User: What chemical problem does this site on the CHAT domain-containing protein from Nostoc sphaeroides pose for an antibody Fv?
Target: MEGKQKQTDYMSKEYRNFKIALAIAQEIKDRQLEANALASLGSAYSSLEDYPKAIDYQEQSLAIALRVDSSVKTAEILTIYTFYQF
Starting Fv: VH: QVQLQESGAEVMKPGASVKISCKATGYDYTNYFMEWVKQRPGHGLEWIGEIFMGDGSTYYNEKFKGKATFTADTSSNTAYMQLSSLTSEDSAVYYCARDLQGFDYWGQGTTLTVSS VL: DIELTQSPATLSVTPGDSVSLSCRASQSIDDELHWYQQKSHESPRLLIKYASTRESGIPSRFSGSGSGTDFTLSINSVETEDFGMYFCQQDKDELMTFGGGTKLEIK

Computed backbone of the complex, before any changes:
């Protein structure tokens, strides 16, 4: 437990920068930047083997990315379905 | 309107524990750092540490490890700092502050007096 | 630990004077230095971020300069509401630190 806390603290500057970017993205309402910051946090926590946090951040990123490109992604999904309905 | 509202002044005996609250309104609190700062009379400002509300991660100034513990309640947009094993050296004003690009919003301060 | 040394400890001036407050870091912190004002019985207020960028709503008589280890807060034509404490703070390192402060007081 203490090693996990120290490891998180040791790496916190990098994660801190991604978290600041996330906050800035929310302030300026830049959804693409928000999704990118969340994905970066997901990758960073995956590198620390904190998979619960990594998955949570990646899922948040995907949810935002789908909203930003919803019309394009919806069309892609429908196209895939129609192609493979055999 | 961003506002940080701290809990009221506390008078405590040595050896006790106290929990100071900082309620955030006017923004989505979960994706920001909350900082904690100590100020004693005649002393400057001393950074205690921080919590990121979104994932509960914390970082403490080594001088305050074992003294201060940060928690948060995202449902009420409130951050907490608990100070344990109080001594007269803990008598101070304690601030919470939001960090974005500098500490851009500060609570009004919570005065803690530890006396026999 | 990155130490920030502010000088002078006290600066006594007459309204209308122009002044400079010094903050020196024990090692390079690039431009990751912020300045705060704290008036009597008030919380600190962010004045300057990243050495030289004024925070929104801060009067143009306040300016910041410097990089590396030597930083300056300048107040052009001090006004009566400017008296109080001034602190520098660095966030280059994970362990954030404040300077000891400069008291700006009326002469």
């Amino acid at each position: 437990m203490e090693g996990k806390q120290k490891q998180t603290d040791y790496m916190s500057k990098e994660y801190r920068n991604f978290k600041i970017a996330l906050a800035i993205a929310q302030e300026i309402k830049d959804r693409q930047l928000e999704a990118n910051a969340l994905a970066s946090l997901g990758s960073a926590y995956s590198s620390l083997e904190d998979y619960p946090k990594a998955i949570d951040y990646q899922e948040q990123s995907l949810a935002i990315a789908l909203r930003v490109d919803s019309s394009v992604k919806t069309a892609e999904i429908l196209t895939i379905y129609t192609f493979y309905q055999f | 309107q961003v506002q940080l509202q701290e809990s009221g002044a506390e008078v405590m005996k040595p050896g006790a524990s106290v929990k100071i609250s900082c309620k955030a309104t006017g923004y989505d609190y979960t994706n920001y750092f909350m900082e904690w700062v100590k100020q004693r009379p005649g002393h400057g400002l001393e950074w205690i540490g921080e919590i990121f509300m979104g994932d509960g991660s914390t970082y403490y100034n080594e001088k305050f490890k074992g003294k201060a513990t940060f928690t948060a309640d995202t449902s009420s947009n409130t951050a907490y700092m608990q100070l344990s094993s109080l001594t007269s050296e803990d008598s101070a004003v304690y601030y919470c502050a939001r960090d974005l690009q500098g500490f851009d919003y500060w609570g009004q301060g919570t005065t803690l007096t530890v006396s026999s | 630990d990155i130490e920030l040394t502010q000088s002078p400890a006290t600066l006594s001036v007459t309204p209308g004077d122009s002044v400079s407050l010094s903050c020196r870091a024990s090692q390079s912190i690039d431009d990751e230095l912020h300045w705060y004002q704290q008036k009597s019985h008030e919380s600190p207020r962010l004045l300057i971020k990243y050495a030289s960028t004024r925070e929104s709503g801060i009067p143009s008589r306040f300016s910041g300069s410097g990089s590396g280890t030597d930083f300056t807060l300048s107040i052009n034509s001090v006004e009566t509401e400017d008296f109080g404490m001034y602190f520098c703070q660095q966030d280059k390192d994970e362990l954030m630190t404040f300077g000891g402060g400069t008291k700006l007081e009326i002469k």

Advisor: Its helices mix positively charged lysines and arginine with hydrophobic and polar side chains, so a binder must cover nonpolar surface without stranding charges. All structures and binding changes here are computed, not measured. Numbering is sequential along each chain, and antibody residues are marked heavy or light. Each candidate is built on and compared with the incumbent, the best design so far.

User: Heavy Asp55 in CDR-H2 salt-bridges target Lys19, hydrogen-bonds to Tyr45 and Tyr57, and touches Lys53. Light Glu94 in CDR-L3 hydrogen-bonds to target Ser12 and the Lys13 backbone. Is binding diminished with heavy Asp55Ile + light Glu94Tyr?

Advisor: Yes, predicted binding is greatly diminished, and no reliable pose emerges. Isoleucine cannot maintain the aspartate's polar network, a plausible cost, but this pair cannot separate the mutations' effects.

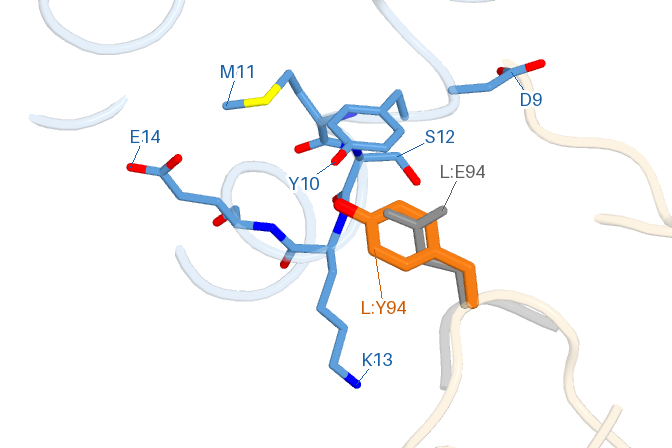
Light Glu94Tyr is overlaid on the earlier pose near target Ser12 and Lys13, with the old side chain gray, the new orange and target residues blue. Here and below, any dashes link polar atoms that lie close in one sampled model; some don't hold up in repeat predictions, and the text doesn't count them.

User: Heavy Asn31 in CDR-H1 touches target Leu22 and hydrogen-bonds to Gln26. In what direction, if any, would Asn31Leu move binding?

Advisor: Neither way, in the prediction. Leucine rests against target Ala23 and Gln26. Heavy Leu100 and Gln101 gain contact with target Ile20, while heavy Tyr32 loses Ala23 and Glu27, so the exchanges may cancel.

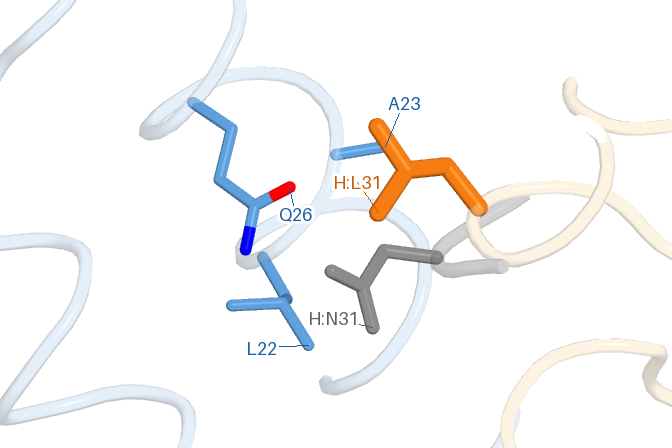
Heavy Asn31Leu is shown with target Leu22, Ala23 and Gln26.

User: Heavy Met53 in CDR-H2 has no steady target contact. What happens to binding with Met53Pro?

Advisor: Predicted binding increases, making this the incumbent. Proline makes no steady contact either, so contacts cannot explain the gain. Its ring restricts the backbone and might hold the loop in a useful shape.

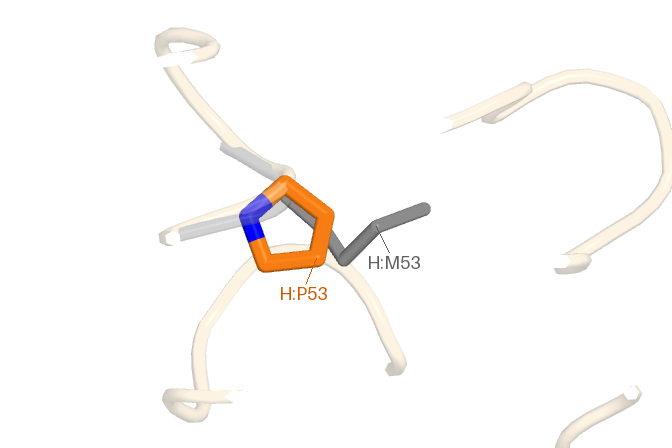
Heavy Met53Pro is shown, with no target residue close enough to draw.

User: Heavy Glu35 in CDR-H1 salt-bridges target Arg16. Does Glu35Tyr outperform the incumbent?

Advisor: No, it is predicted to underperform badly, with no dependable pose. Tyrosine removes a negative charge beside the arginine, and its ring may also crowd the site.

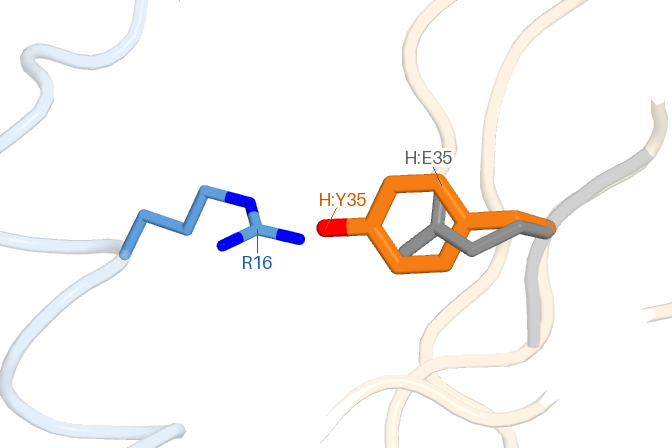
Heavy Glu35Tyr is overlaid on the earlier pose beside target Arg16.

User: Heavy Tyr32 in CDR-H1 touches target Ala23 and hydrogen-bonds to Glu27, while heavy Glu50 in CDR-H2 touches and salt-bridges target Arg16. Is binding diminished with Tyr32Phe + Glu50Asp?

Advisor: No, predicted binding is about the same. Phenylalanine keeps the packing without the hydrogen bond, and the shorter acid still reaches Arg16, which probably preserves what matters.

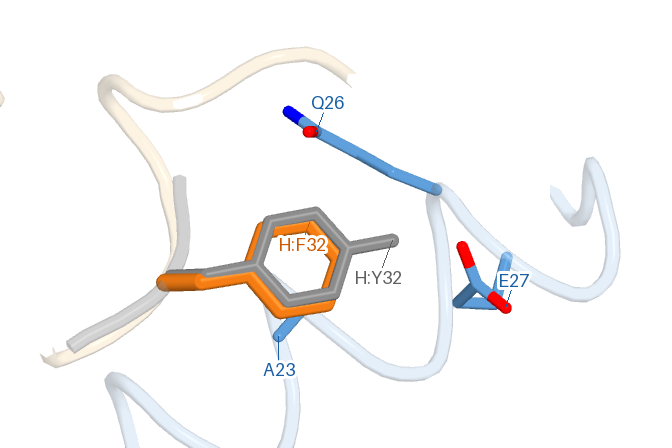
Heavy Tyr32Phe is shown with target Ala23, Gln26 and Glu27.

User: Heavy Asn31 now touches target Gln26, and heavy Phe52 in CDR-H2 lies against target Lys19. Which way would Asn31Leu + Phe52Tyr move binding?

Advisor: Upward, by prediction, and both mutations enter the incumbent. Leucine covers target Leu22, Ala23 and Gln26, and tyrosine stays against Lys19. Again heavy Leu100 and Gln101 gain target Ile20 while heavy Tyr32 loses its contacts. Leucine alone was neutral earlier, so tyrosine or the combination may be responsible, but neither is isolated here.

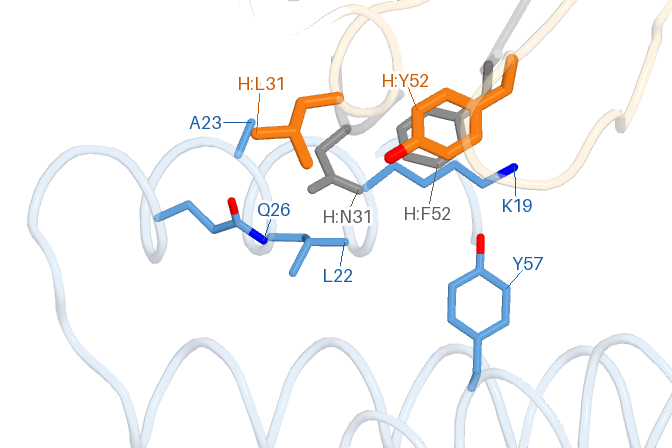
Heavy Asn31Leu + Phe52Tyr is shown with target Lys19, Leu22, Ala23 and Gln26.

User: Heavy Asp99 in CDR-H3 also salt-bridges target Arg16. Suppose it becomes Asp99Gln?

Advisor: Predicted binding decreases. Glutamine only grazes target Arg16 and Ile20. Heavy Tyr32 regains its contacts, but heavy Leu31, Asp55 and Leu100 lose some packing. A longer, neutral side chain probably suits this spot poorly.

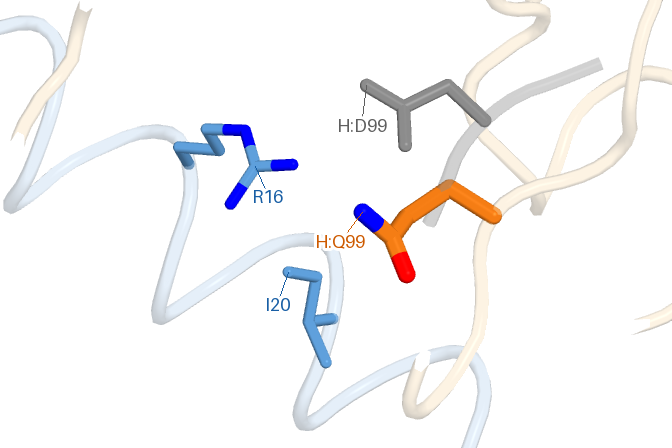
Heavy Asp99Gln is shown with target Arg16 and Ile20.

User: Heavy Gly54 in CDR-H2 has no steady target contact, whereas heavy Asp99 has that salt bridge. Does Gly54Ala + Asp99Glu outperform the incumbent?

Advisor: No, it falls far behind in the prediction. Alanine makes no steady contact. Glutamate keeps the bridge and touches target Ile20, while heavy Leu100 and Gln101 lose that residue. The longer acid may displace its neighbors, or alanine may strain a turn that needs glycine.

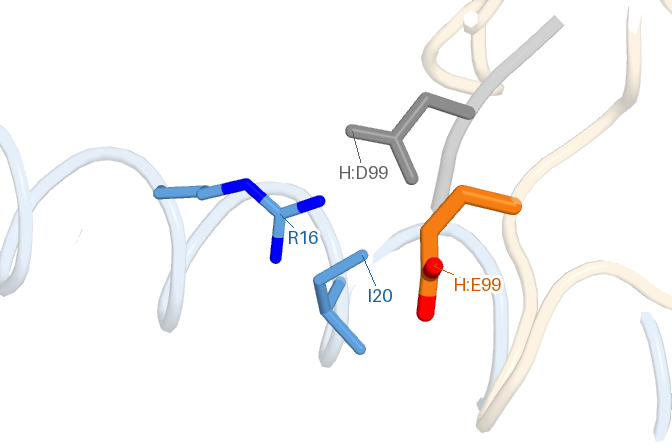
Heavy Asp99Glu is shown with target Arg16 and Ile20.

User: Heavy Tyr59 in CDR-H2 sits against target Asp9. Is binding diminished with Tyr59Phe?

Advisor: No, it is predicted to be undiminished. Phenylalanine keeps that contact, suggesting the hydroxyl is dispensable.

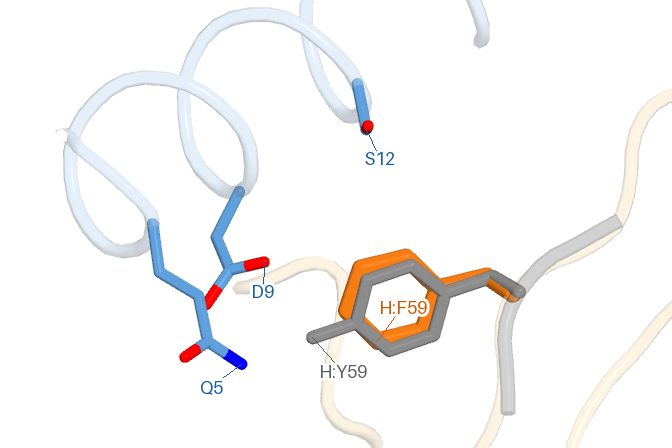
Heavy Tyr59Phe is shown with target Gln5, Asp9 and Ser12.

User: Light Met96 in CDR-L3 just brushes target Arg16. In what direction would Met96Phe move binding?

Advisor: Predicted binding stays put. The ring does pack against Arg16, but that seems to add little to an arginine already held by acids.

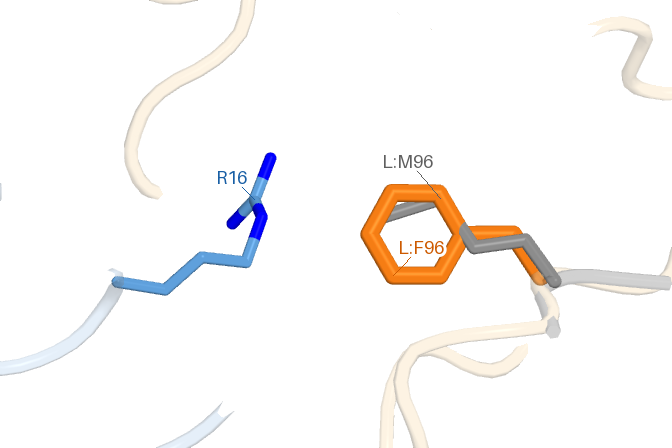
Light Met96Phe is shown with target Arg16.

User: Light Asp91 in CDR-L3 hydrogen-bonds through its backbone to target Lys13. What happens with Asp91Gly?

Advisor: Binding is expected to hold steady. Glycine makes the same backbone bond, which likely explains why the side chain can go.

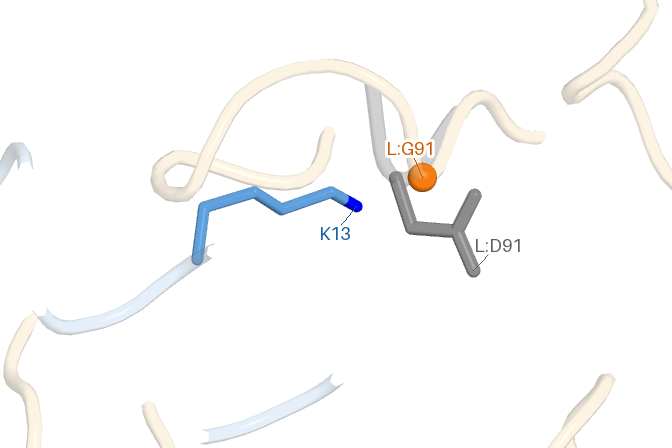
Light Asp91Gly is shown with target Lys13.

User: Returning to heavy Tyr59 and its contact with target Asp9, does Tyr59Lys outperform the incumbent?

Advisor: No, it is predicted to do much worse. Although lysine could in principle pair with Asp9, it ends up near target Arg16. Repulsion between like charges and loss of the ring probably both hurt.

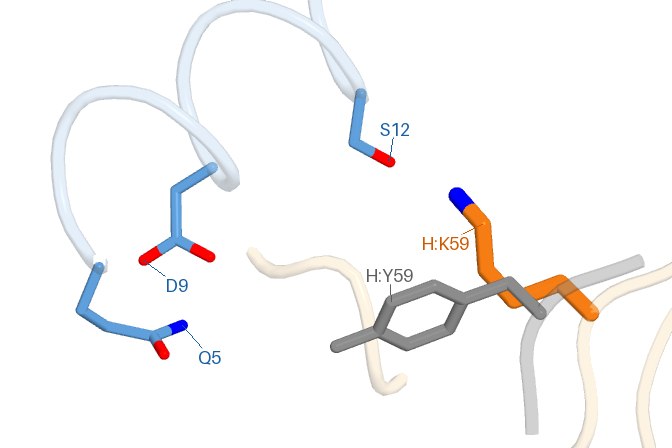
Heavy Tyr59Lys is shown with target Gln5, Asp9 and Ser12.

User: Heavy Asp28 in CDR-H1 grazes target Gln26, and heavy Ser57 in CDR-H2 hydrogen-bonds to target Lys19. Is binding diminished with Asp28Ser + Ser57Ala?

Advisor: No, the computed binding is similar. The new serine has no steady contact, and alanine only skims target Lys19 and Tyr45. The lost hydrogen bond seems minor, perhaps because heavy Asp55 still pairs with the lysine.

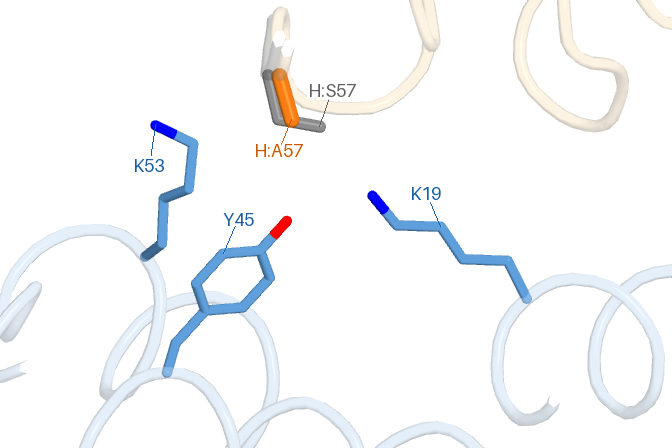
Heavy Ser57Ala is shown with target Lys19, Tyr45 and Lys53.

User: Heavy Phe33 in CDR-H1 lies against target Arg16 and Lys19. Which way would Phe33Val move binding?

Advisor: Sharply downward, by prediction. Valine makes no steady contact, and heavy Leu31, Leu100 and Gln101 also lose packing, though heavy Tyr32 regains some. Valine is probably too short to replace a ring that covers both long side chains.

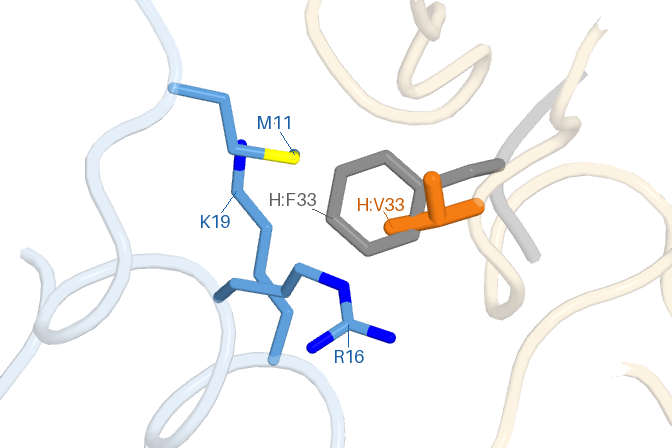
Heavy Phe33Val is shown with target Met11, Arg16 and Lys19.

User: Heavy Glu35 still salt-bridges target Arg16. What happens with Glu35Met?

Advisor: Predicted binding decreases. Methionine scarcely reaches Arg16, and heavy Gln101 loses target Ile20. Both this flexible replacement and the bulky tyrosine fare worse than glutamate, which points to the missing charge.

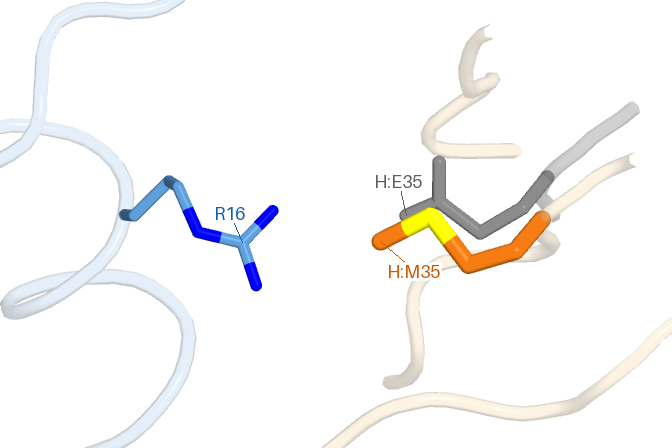
Heavy Glu35Met is shown with target Arg16.

User: Heavy Tyr52 rests on target Lys19, and light Lys92 in CDR-L3 now only brushes target Lys13. Does heavy Tyr52Phe + light Lys92Tyr outperform the incumbent?

Advisor: No, it is predicted to underperform. Phenylalanine still lies against Lys19, and the new tyrosine makes a backbone hydrogen bond to Lys13, so contacts do not explain the drop. It fits a preference for tyrosine at heavy 52, but the light mutation could be responsible.

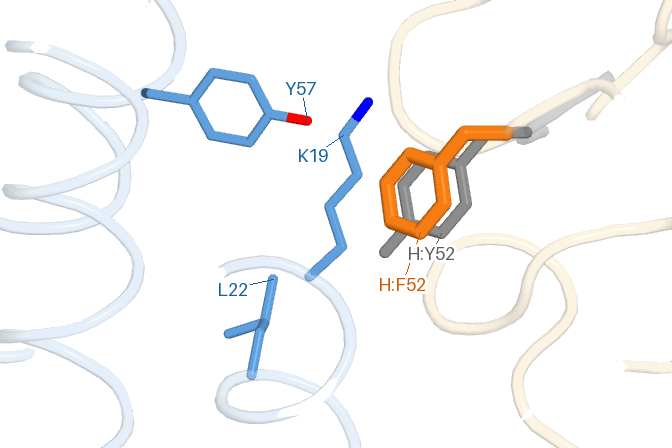
Heavy Tyr52Phe is shown with target Lys19, Leu22 and Tyr57.

User: Light Glu94 now just rests against target Ser12. Is binding diminished with Glu94Tyr alone?

Advisor: No, predicted binding is enhanced, and this becomes the incumbent. Tyrosine spreads across target Ser12, Lys13 and Arg16, probably offering a broader surface than glutamate. This suggests that heavy Asp55Ile caused the first candidate's collapse, although the background has since changed.

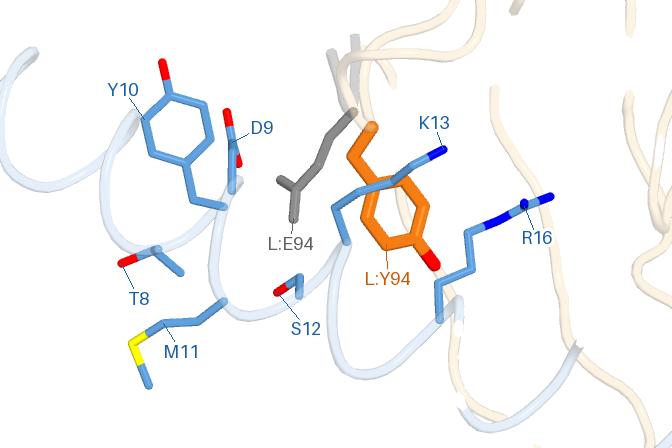
Light Glu94Tyr is shown with target Ser12, Lys13 and Arg16.

User: Heavy Tyr52 packs against target Lys19, and heavy Ser57 hydrogen-bonds to it. In what direction would Tyr52Lys + Ser57Gly move binding?

Advisor: Steeply downward in the prediction, with no reliable pose. Replacing a ring with a positive charge beside Lys19 is a likely cause, since alanine was tolerated at heavy 57, but glycine could also loosen the loop.

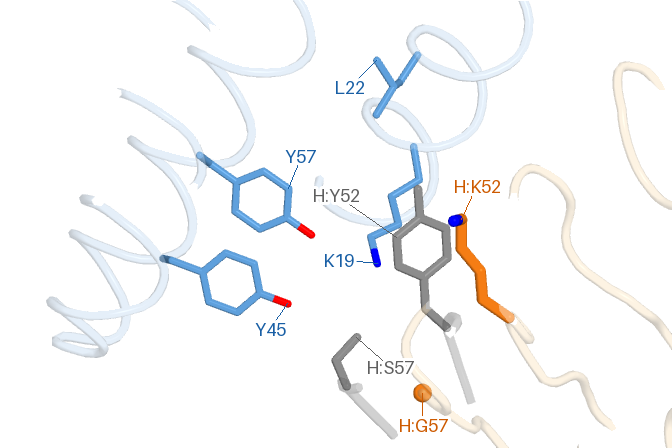
Heavy Tyr52Lys + Ser57Gly is shown with target Lys19, Leu22, Tyr45 and Tyr57.

User: Which design is best overall, and what does this target want?

Advisor: The best carries heavy Asn31Leu + Phe52Tyr + Met53Pro and light Glu94Tyr. It is predicted to bind far better than the start, with a confidently modelled interface.
Final Fv: VH: QVQLQESGAEVMKPGASVKISCKATGYDYTLYFMEWVKQRPGHGLEWIGEIYPGDGSTYYNEKFKGKATFTADTSSNTAYMQLSSLTSEDSAVYYCARDLQGFDYWGQGTTLTVSS VL: DIELTQSPATLSVTPGDSVSLSCRASQSIDDELHWYQQKSHESPRLLIKYASTRESGIPSRFSGSGSGTDFTLSINSVETEDFGMYFCQQDKDYLMTFGGGTKLEIK

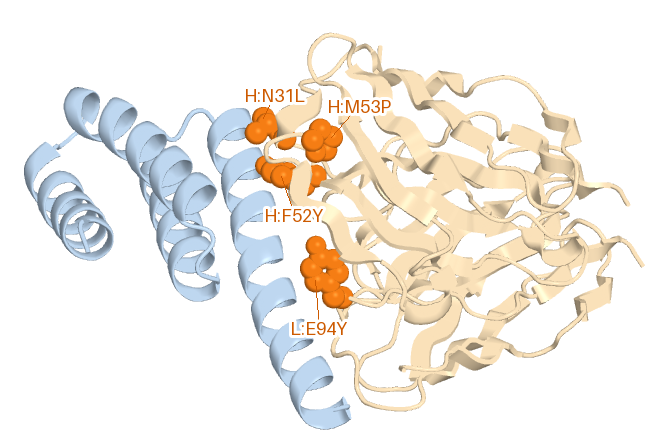
The final complex shows the target in pale blue, the binder in pale orange and the changed side chains as orange spheres.

The predictions favor surrounding target Arg16 and Lys19 with acids for their charged tips and aromatic rings for their long stems. Arg16 takes heavy Glu35, Asp99 and an acid at heavy 50, with heavy Phe33 and light Tyr94 packed alongside. Lys19 takes heavy Asp55, which also bonds to target Tyr45 and Tyr57, and a ring at heavy 52, possibly best as tyrosine.

Around that core, light Glu32 pairs with target Lys13, heavy Leu31 covers target Leu22 and Gln26, and heavy Leu100 and Gln101 cover target Ile20. Proline is favored at heavy 53 despite making no steady contact, and either tyrosine or phenylalanine suits heavy 59. Heavy 28, 32 and 57 and light 91 and 96 tolerate the changes seen in the neutral candidates.

The predictions argue against neutralizing the central acids, shrinking heavy Phe33, placing lysine near target Arg16 or Lys19, or assuming that a retained salt bridge makes a candidate safe.